A binder for this site on the DUF7736 domain-containing protein faces a mixed surface. Helices offer hydrophobic side chains among charged ones, while loops expose backbone groups that need well-placed hydrogen-bond partners. The binder here is a nanobody, and each variant changes the template, the best design so far. All structures and binding outcomes are computational estimates, and none has been measured.

Target sequence: MNWKMTMEQLTQEQAIAFHDSGAWKQMGIRERAVFQMAQDRLCMPFSEFHKACEEVLGRPVYTHEFGMNRDGLQAELEGKAKAPTLEEILAMLPAEKTVVLMHNGE

Starting nanobody: QVQLVESGGALVQPGGSLRLSCAASGFTVSNHVMRWYRQAPGKEREWVAGMSVLFDTGSYEDSVKGRFTISRDDARNTVYLQMNSLKPEDTAVYYCNVRKGRDYWGQGTQVTVSS

Computed backbone of the complex, before any changes:
């Protein structure tokens, strides 16, 4: 089931207002991850969304996973899927970027 | 400090019911993805159910859908697996799991479904 089909989407104006007002700060870490994952538009600082996802999932989450494997992250949040291996994460990127991730990701 | 302790496993007849418990310490269960796995003799550990962080709902492996229900009691920091309509093929050691930097497992609790 796609959460986006069951949650009201913020308009661009609403998302900017939510972000800028700091309304997301009243959410706990779980709620930040869940709320932002269900929105089409970023409504909190990406760094806060990223941090929330890492805490909930209990692992480092590479930034390209959000663009290239969002459905997989959602399945992981739903408890349906195991975390991908480092090899699987690197396979999501073009080869020229792999060296940078290996230095940063170990 | 992360610890998971499963309990509630027993010998039951086909068609019976059991409720497994996973008492957690060292973290708050509602802030993490909690899962149940099982391992039958001679087989690899397989995923059974996961507690979604969204709306306290569960996800399930196909063979247990409609029979098993995962739930959470935040006040007790405990996750449950209600198992109904048990079949001999449900016989396994059941493990609770959380990932918090690494995978943590409990000791497991034995469920045996036999006539």
């Amino acid at each position: 089931m796609n959460w986006k089909m069951t949650m009201e989407q913020l308009t661009q104006e609403q998302a900017i207002a939510f972000h800028d007002s700091g309304a997301w700060k009243q959410m706990g870490i779980r709620e930040r991850a869940v709320f932002q994952m269900a929105q089409d538009r970023l409504c909190m600082p990406f760094s806060e969304f990223h941090k929330a996802c890492e805490e909930v999932l209990g692992r480092p989450v590479y930034t390209h996973e959000f663009g290239m494997n969002r459905d997989g992250l959602q399945a992981e949040l739903e408890g349906k899927a195991k975390a991908p291996t480092l090899e699987e994460i690197l396979a999501m990127l073009p080869a020229e970027k792999t060296v940078v991730l290996m230095h940063n990701g170990e | 400090q992360v610890q998971l302790v499963e309990s509630g496993g027993a010998l039951v007849q086909p068609g019976g019911s059991l409720r497994l418990s996973c008492a957690a310490s060292g973290f708050t269960v509602s802030n993490h993805v909690m899962r149940w796995y099982r391992q039958a003799p001679g087989k690899e550990r397989e995923w059974v159910a996961g507690m979604s962080v969204l709306f306290d709902t569960g996800s399930y492996e196909d063979s247990v859908k409609g029979r098993f229900t995962i739930s959470r009691d935040d006040a007790r920091n405990t996750v449950y697996l209600q198992m109904n309509s048990l079949k001999p093929e449900d016989t396994a050691v059941y493990y609770c799991n959380v990932r918090k930097g690494r995978d943590y497992w409990g000791q497991g609790t034995q469920v045996t479904v036999s006539s």

Residues are numbered sequentially along each chain, not by an antibody scheme.

## Variant 1: N31M

What does N31M do in CDR1?

Result: A large predicted loss. Asn31 only grazes target Arg30 and Val56, yet the longer, nonpolar methionine leaves no reliable binding pose.

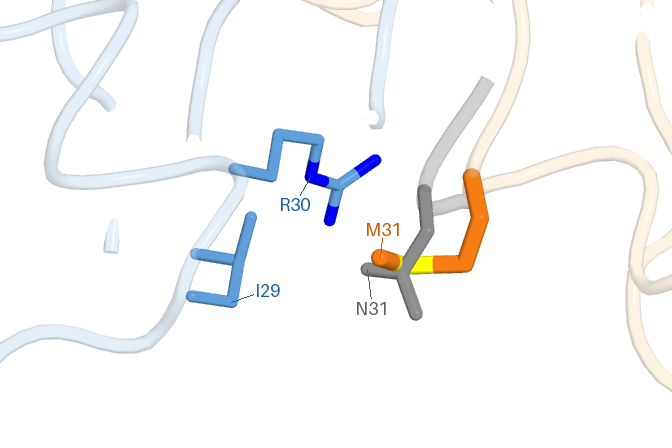
N31M near target Ile29 and Arg30, with the old side chain gray, the new one orange and target residues blue. Throughout, dashed lines are the polar contacts of just the one model drawn; the text counts only contacts that most of the models share.

## Variant 2: N31F

How does an aromatic ring, N31F, fare there?

Result: The predicted loss is again large, with no dependable pose. Asparagine's small size or polarity may matter more than its light contacts suggest.

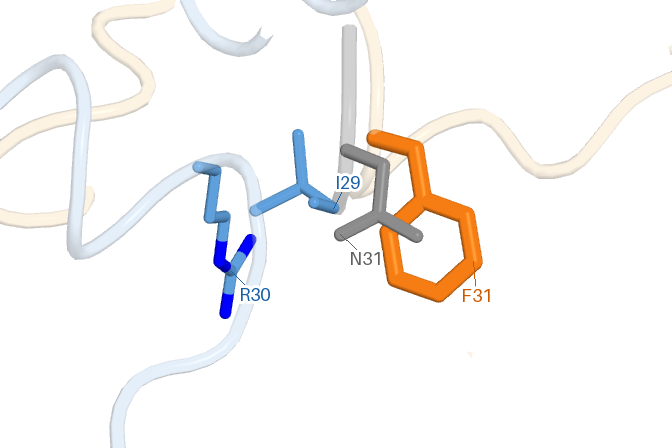
N31F beside target Ile29 and Arg30.

## Variant 3: R99K

What follows from R99K in CDR3?

Result: A predicted gain, and this becomes the template. Lysine keeps arginine's charge and its packing against target Gly58 and Ala83. In CDR2, Leu54 gains contact with target Gln74 and Leu77, and Phe55 with Glu78, so the slimmer side chain may let the nanobody settle differently.

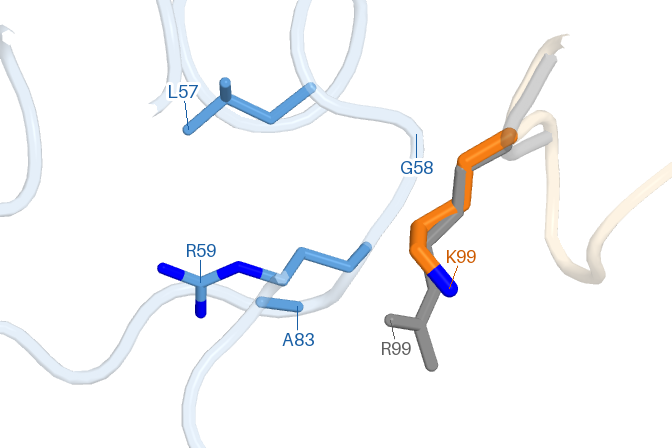
R99K with target Gly58, Arg59 and Ala83.

## Variant 4: L54M

How does L54M affect CDR2?

Result: It brings a predicted gain and is kept. Leucine touches target Val34, Gln74, Leu77 and Glu78; methionine lies against Trp3, Val34 and Leu77. Its flexible chain may suit this hydrophobic patch, although framework Trp47 loses its hold on target Gly79 and Lys80.

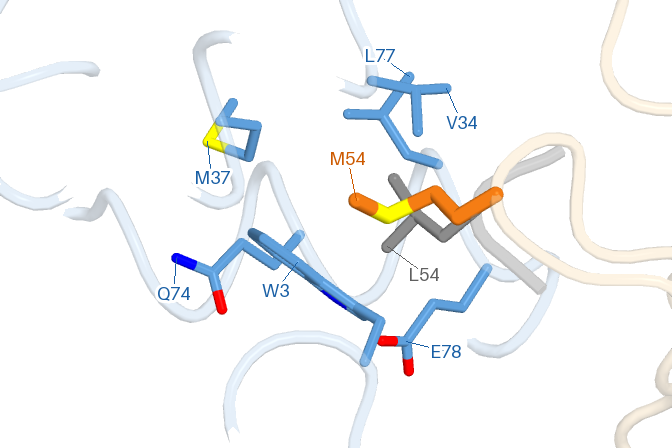
L54M near target Trp3, Val34 and Leu77.

## Variant 5: N31Y and G50S

What happens when N31Y in CDR1 accompanies G50S in CDR2?

Result: A large predicted loss, without a reliable pose. Asn31 only brushes the target, as does Gly50, near target Glu78 and Gly79. Tyrosine fits the pattern of bulky replacements at 31, but the effects cannot be separated.

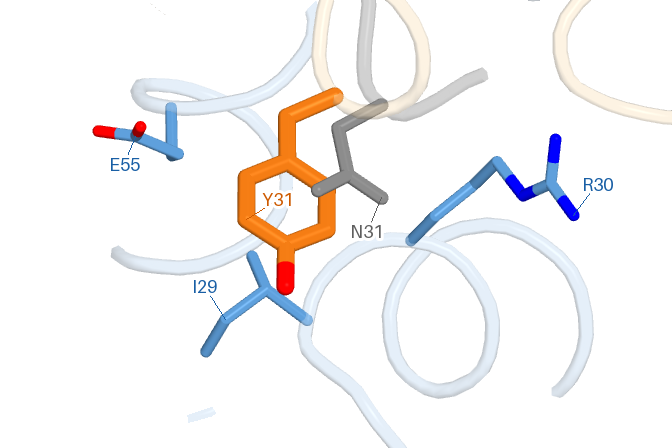
N31Y with target Ile29, Arg30 and Glu55.

## Variant 6: F55T and R102K

What comes of pairing F55T in CDR2 with R102K in CDR3?

Result: The pair gives a predicted gain, and both enter the template. Phe55 packs against target Trp3, whereas threonine makes no lasting contact; position 102 just skims target Gly58 either way. Binder Arg35 gains a hydrogen bond to the target's Glu76 backbone, and Trp47 regains Gly79 and Lys80. These contacts may explain the gain, but neither change can be credited alone.

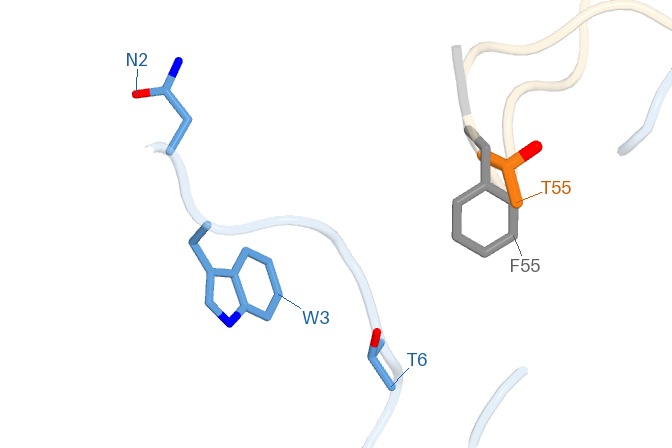
F55T near target Asn2, Trp3 and Thr6.

## Variant 7: S52T

What is the effect of S52T in CDR2?

Result: A large predicted loss. Serine rests against target Glu78, and with threonine no convincing pose emerges. The extra methyl, branching next to the backbone, may crowd this spot.

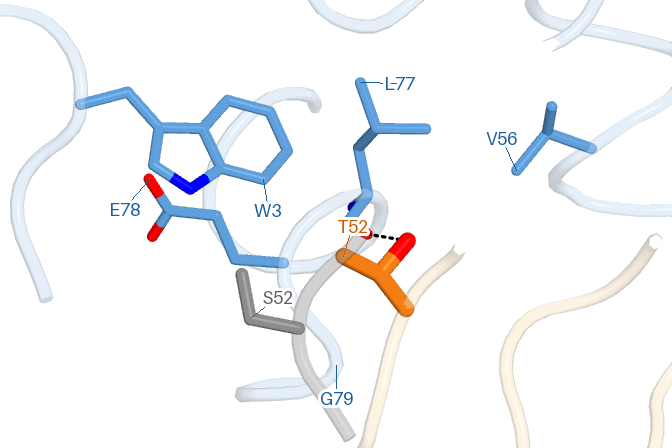
S52T near target Leu77, Glu78 and Gly79.

## Variant 8: G50N

How does G50N fare by itself?

Result: It causes a large predicted loss and leaves no reliable pose. Glycine's faint contact with target Glu78 and Gly79 may reflect a gap too narrow for asparagine, or the nanobody may need its backbone flexibility.

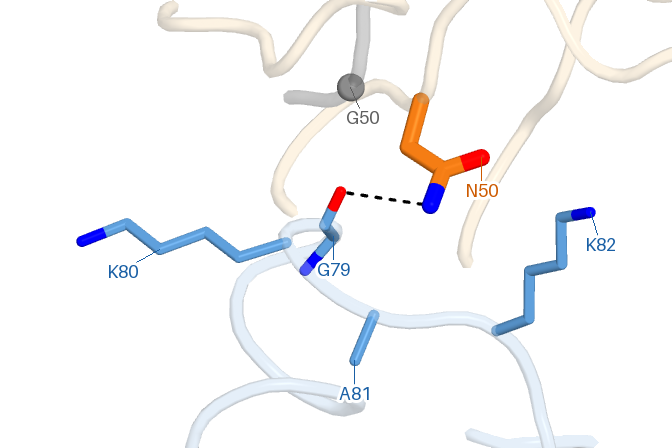
G50N facing target Gly79, Lys80 and Ala81.

## Variant 9: S52N

What does S52N do?

Result: A predicted gain, which carries forward. Asparagine packs against target Glu78 as serine does, while binder Val53 loses its backbone hydrogen bond to target Arg30 and its contact with Val56. These contacts do not explain the gain. Unlike threonine, asparagine has no branch at its first side-chain carbon, which may help it fit.

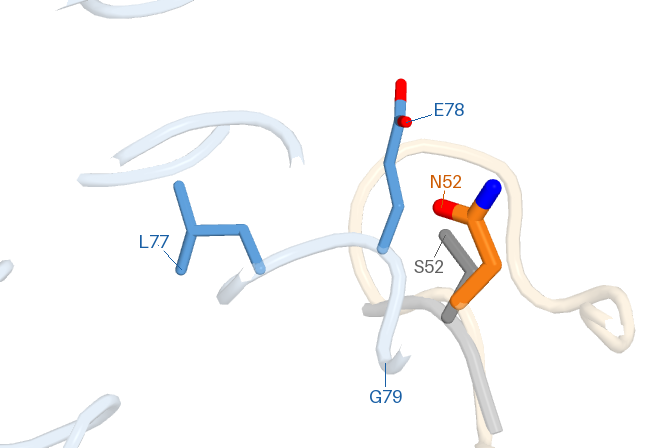
S52N with target Leu77, Glu78 and Gly79.

## Variant 10: S59W

What follows from S59W in CDR2?

Result: The predicted loss is large. Tryptophan still touches target Lys80 but lacks serine's hydrogen bond to the Glu78 backbone, and binder Arg35 loses its bond to Glu76. A small hydroxyl seems better matched to this exposed backbone.

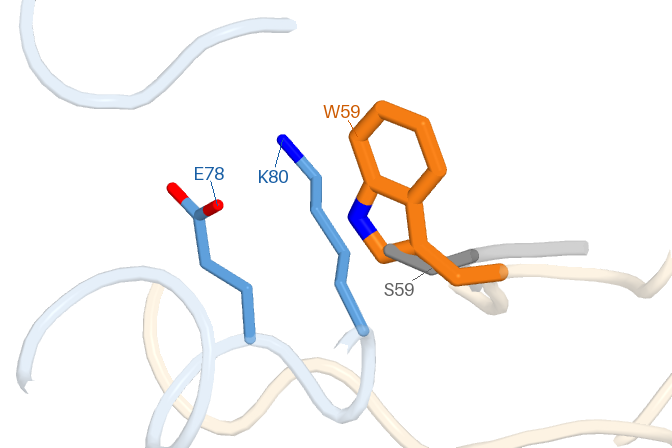
S59W beside target Glu78 and Lys80.

## Variant 11: N52K

How does N52K fare beside an acidic target residue?

Result: A large predicted loss. Lysine packs against target Glu78, as asparagine does, without forming a salt bridge. Binder Met54 shifts from target Met37 and Leu77 to Arg30, and His32 stops packing against Glu55. Although binder Val53 gains target Val34 and Val56, the long chain appears to unsettle the interface.

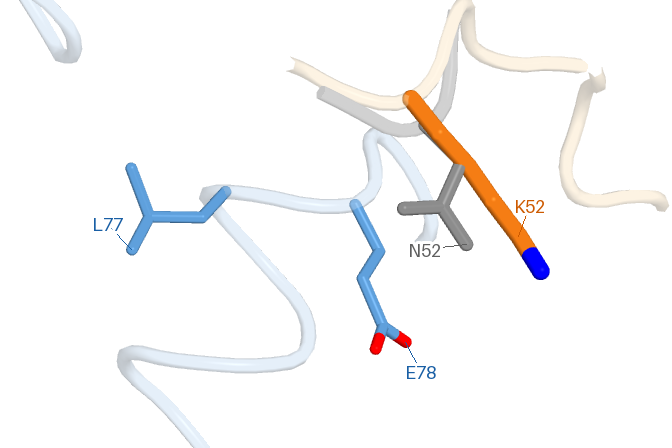
N52K near target Leu77 and Glu78.

## Variant 12: S30G and G50R

What results from S30G in CDR1 together with G50R?

Result: No trustworthy pose remains, and the predicted loss is large. In the template, Ser30 hydrogen-bonds through its backbone to target Arg30, and Gly50 lies by target Glu78 and Gly79. Given G50N, arginine is a plausible cause, but neither change is isolated.

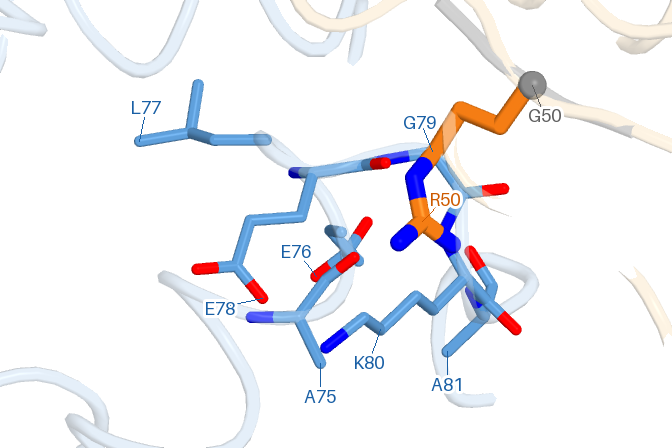
G50R laid onto the template's pose, near target Glu78, Gly79 and Lys80.

## Variant 13: R35K

What does R35K change in CDR1?

Result: Predicted binding is about the same, so the template keeps arginine. Arg35 hydrogen-bonds to the backbones of target Glu76 and Ala81; lysine keeps the Ala81 bond and packs against Gly79. Binder Val33 loses target Leu77, while Met54 gains Trp3. The Glu76 bond therefore seems dispensable here.

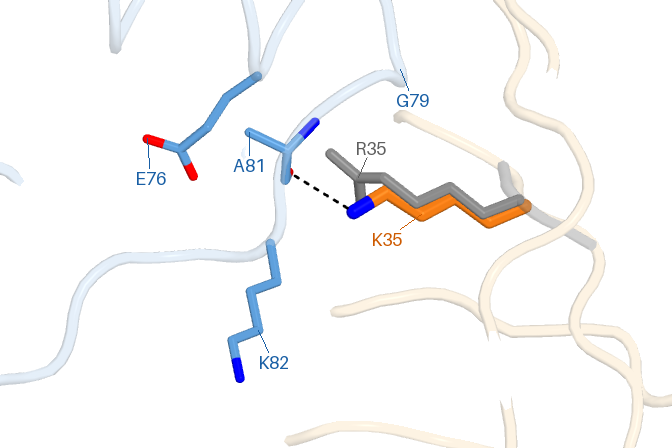
R35K with target Glu76, Gly79 and Ala81.

## Variant 14: V53L

What does one more carbon, V53L, do in CDR2?

Result: It produces a large predicted loss, with no reliable pose. Valine packs against target Arg30 and Leu77, and its backbone hydrogen-bonds to Leu77's. Leucine's longer reach may push those backbones apart.

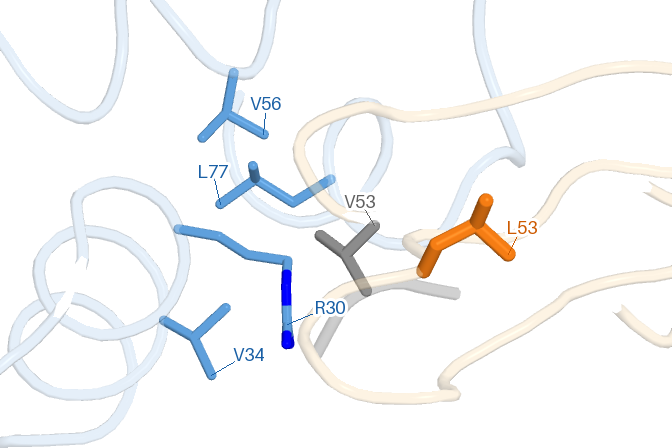
V53L laid onto the template's pose, near target Arg30, Val56 and Leu77.

## Variant 15: K99W

How does K99W affect CDR3?

Result: A large predicted loss. Tryptophan retains lysine's contacts with target Gly58 and Arg59 but misses Ala83, and binder Arg35 loses its Glu76 bond. Since arginine also trails lysine, a slender chain probably fits best.

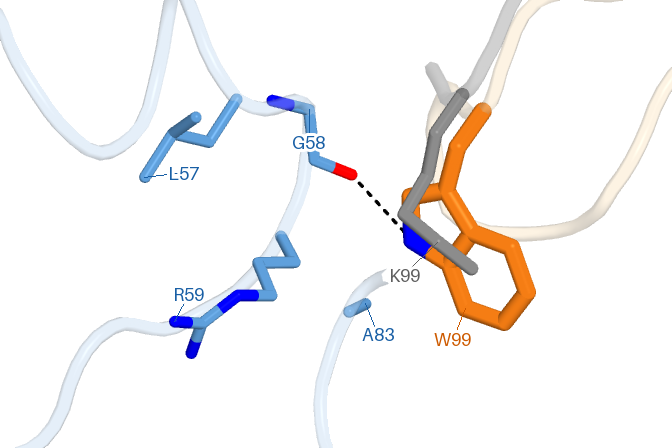
K99W with target Gly58, Arg59 and Ala83.

## Variant 16: S30M

What is the effect of S30M?

Result: Essentially no predicted change, and serine stays. Its backbone hydrogen bond to target Arg30 gives way to a glancing contact, suggesting that the bond contributes little.

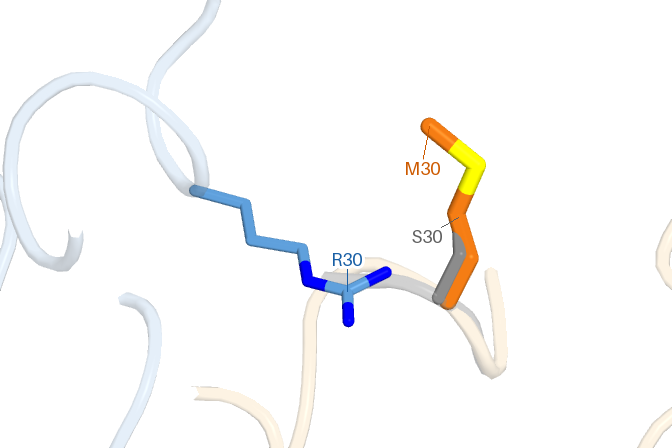
S30M beside target Arg30.

## Variant 17: M54Y

What follows from M54Y?

Result: A predicted loss. In the template, methionine spans target Val34, Met37, Ala38, Leu77 and Glu78; tyrosine reaches only Trp3 and Val34. Binder Val53 regains its bond to target Arg30, but Arg35 loses Glu76. A rigid ring seems less able to follow this surface.

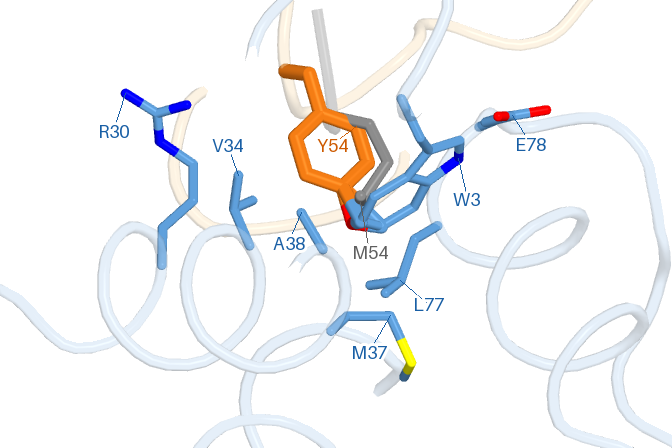
M54Y near target Trp3, Val34, Met37 and Leu77.

## What this target wants

The best design is variant 9, which carries S52N, L54M, F55T, R99K and R102K. It shows a large predicted gain over the start and a confidently modelled interface.

Final nanobody: QVQLVESGGALVQPGGSLRLSCAASGFTVSNHVMRWYRQAPGKEREWVAGMNVMTDTGSYEDSVKGRFTISRDDARNTVYLQMNSLKPEDTAVYYCNVKKGKDYWGQGTQVTVSS

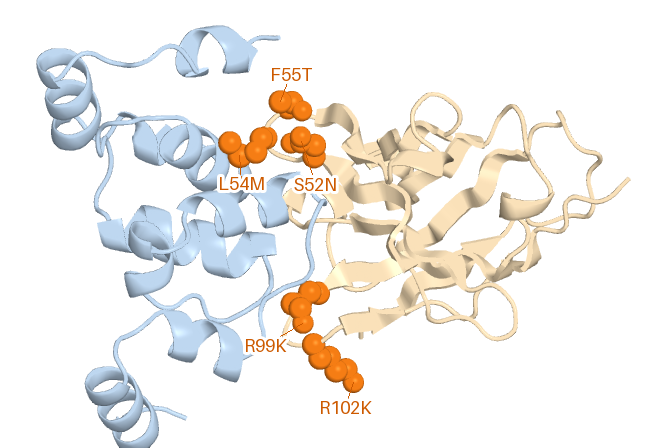
The final complex, with the target pale blue, the binder pale orange and side chains that differ from the start as orange spheres.

The predictions favor a close fit by CDR2: valine at 53 against target Leu77, flexible methionine at 54 across the hydrophobic helical patch, and short, polar asparagine at 52 beside target Glu78. Binder Arg35, Trp47 and Ser59 hydrogen-bond to the target backbone from Glu76 to Ala81, with lysine an acceptable alternative at 35. Binder His32 and Gly101 bond to the backbones of target Glu55 and Gly58, and slender lysine is preferred at 99. Thr55 and Lys102 are supported only as a pair.

The predictions also favor keeping binder Asn31 and Gly50, despite their modest contacts. They argue against large hydrophobic residues at 31, threonine or lysine at 52, leucine at 53, and big aromatic rings at 54, 59 and 99.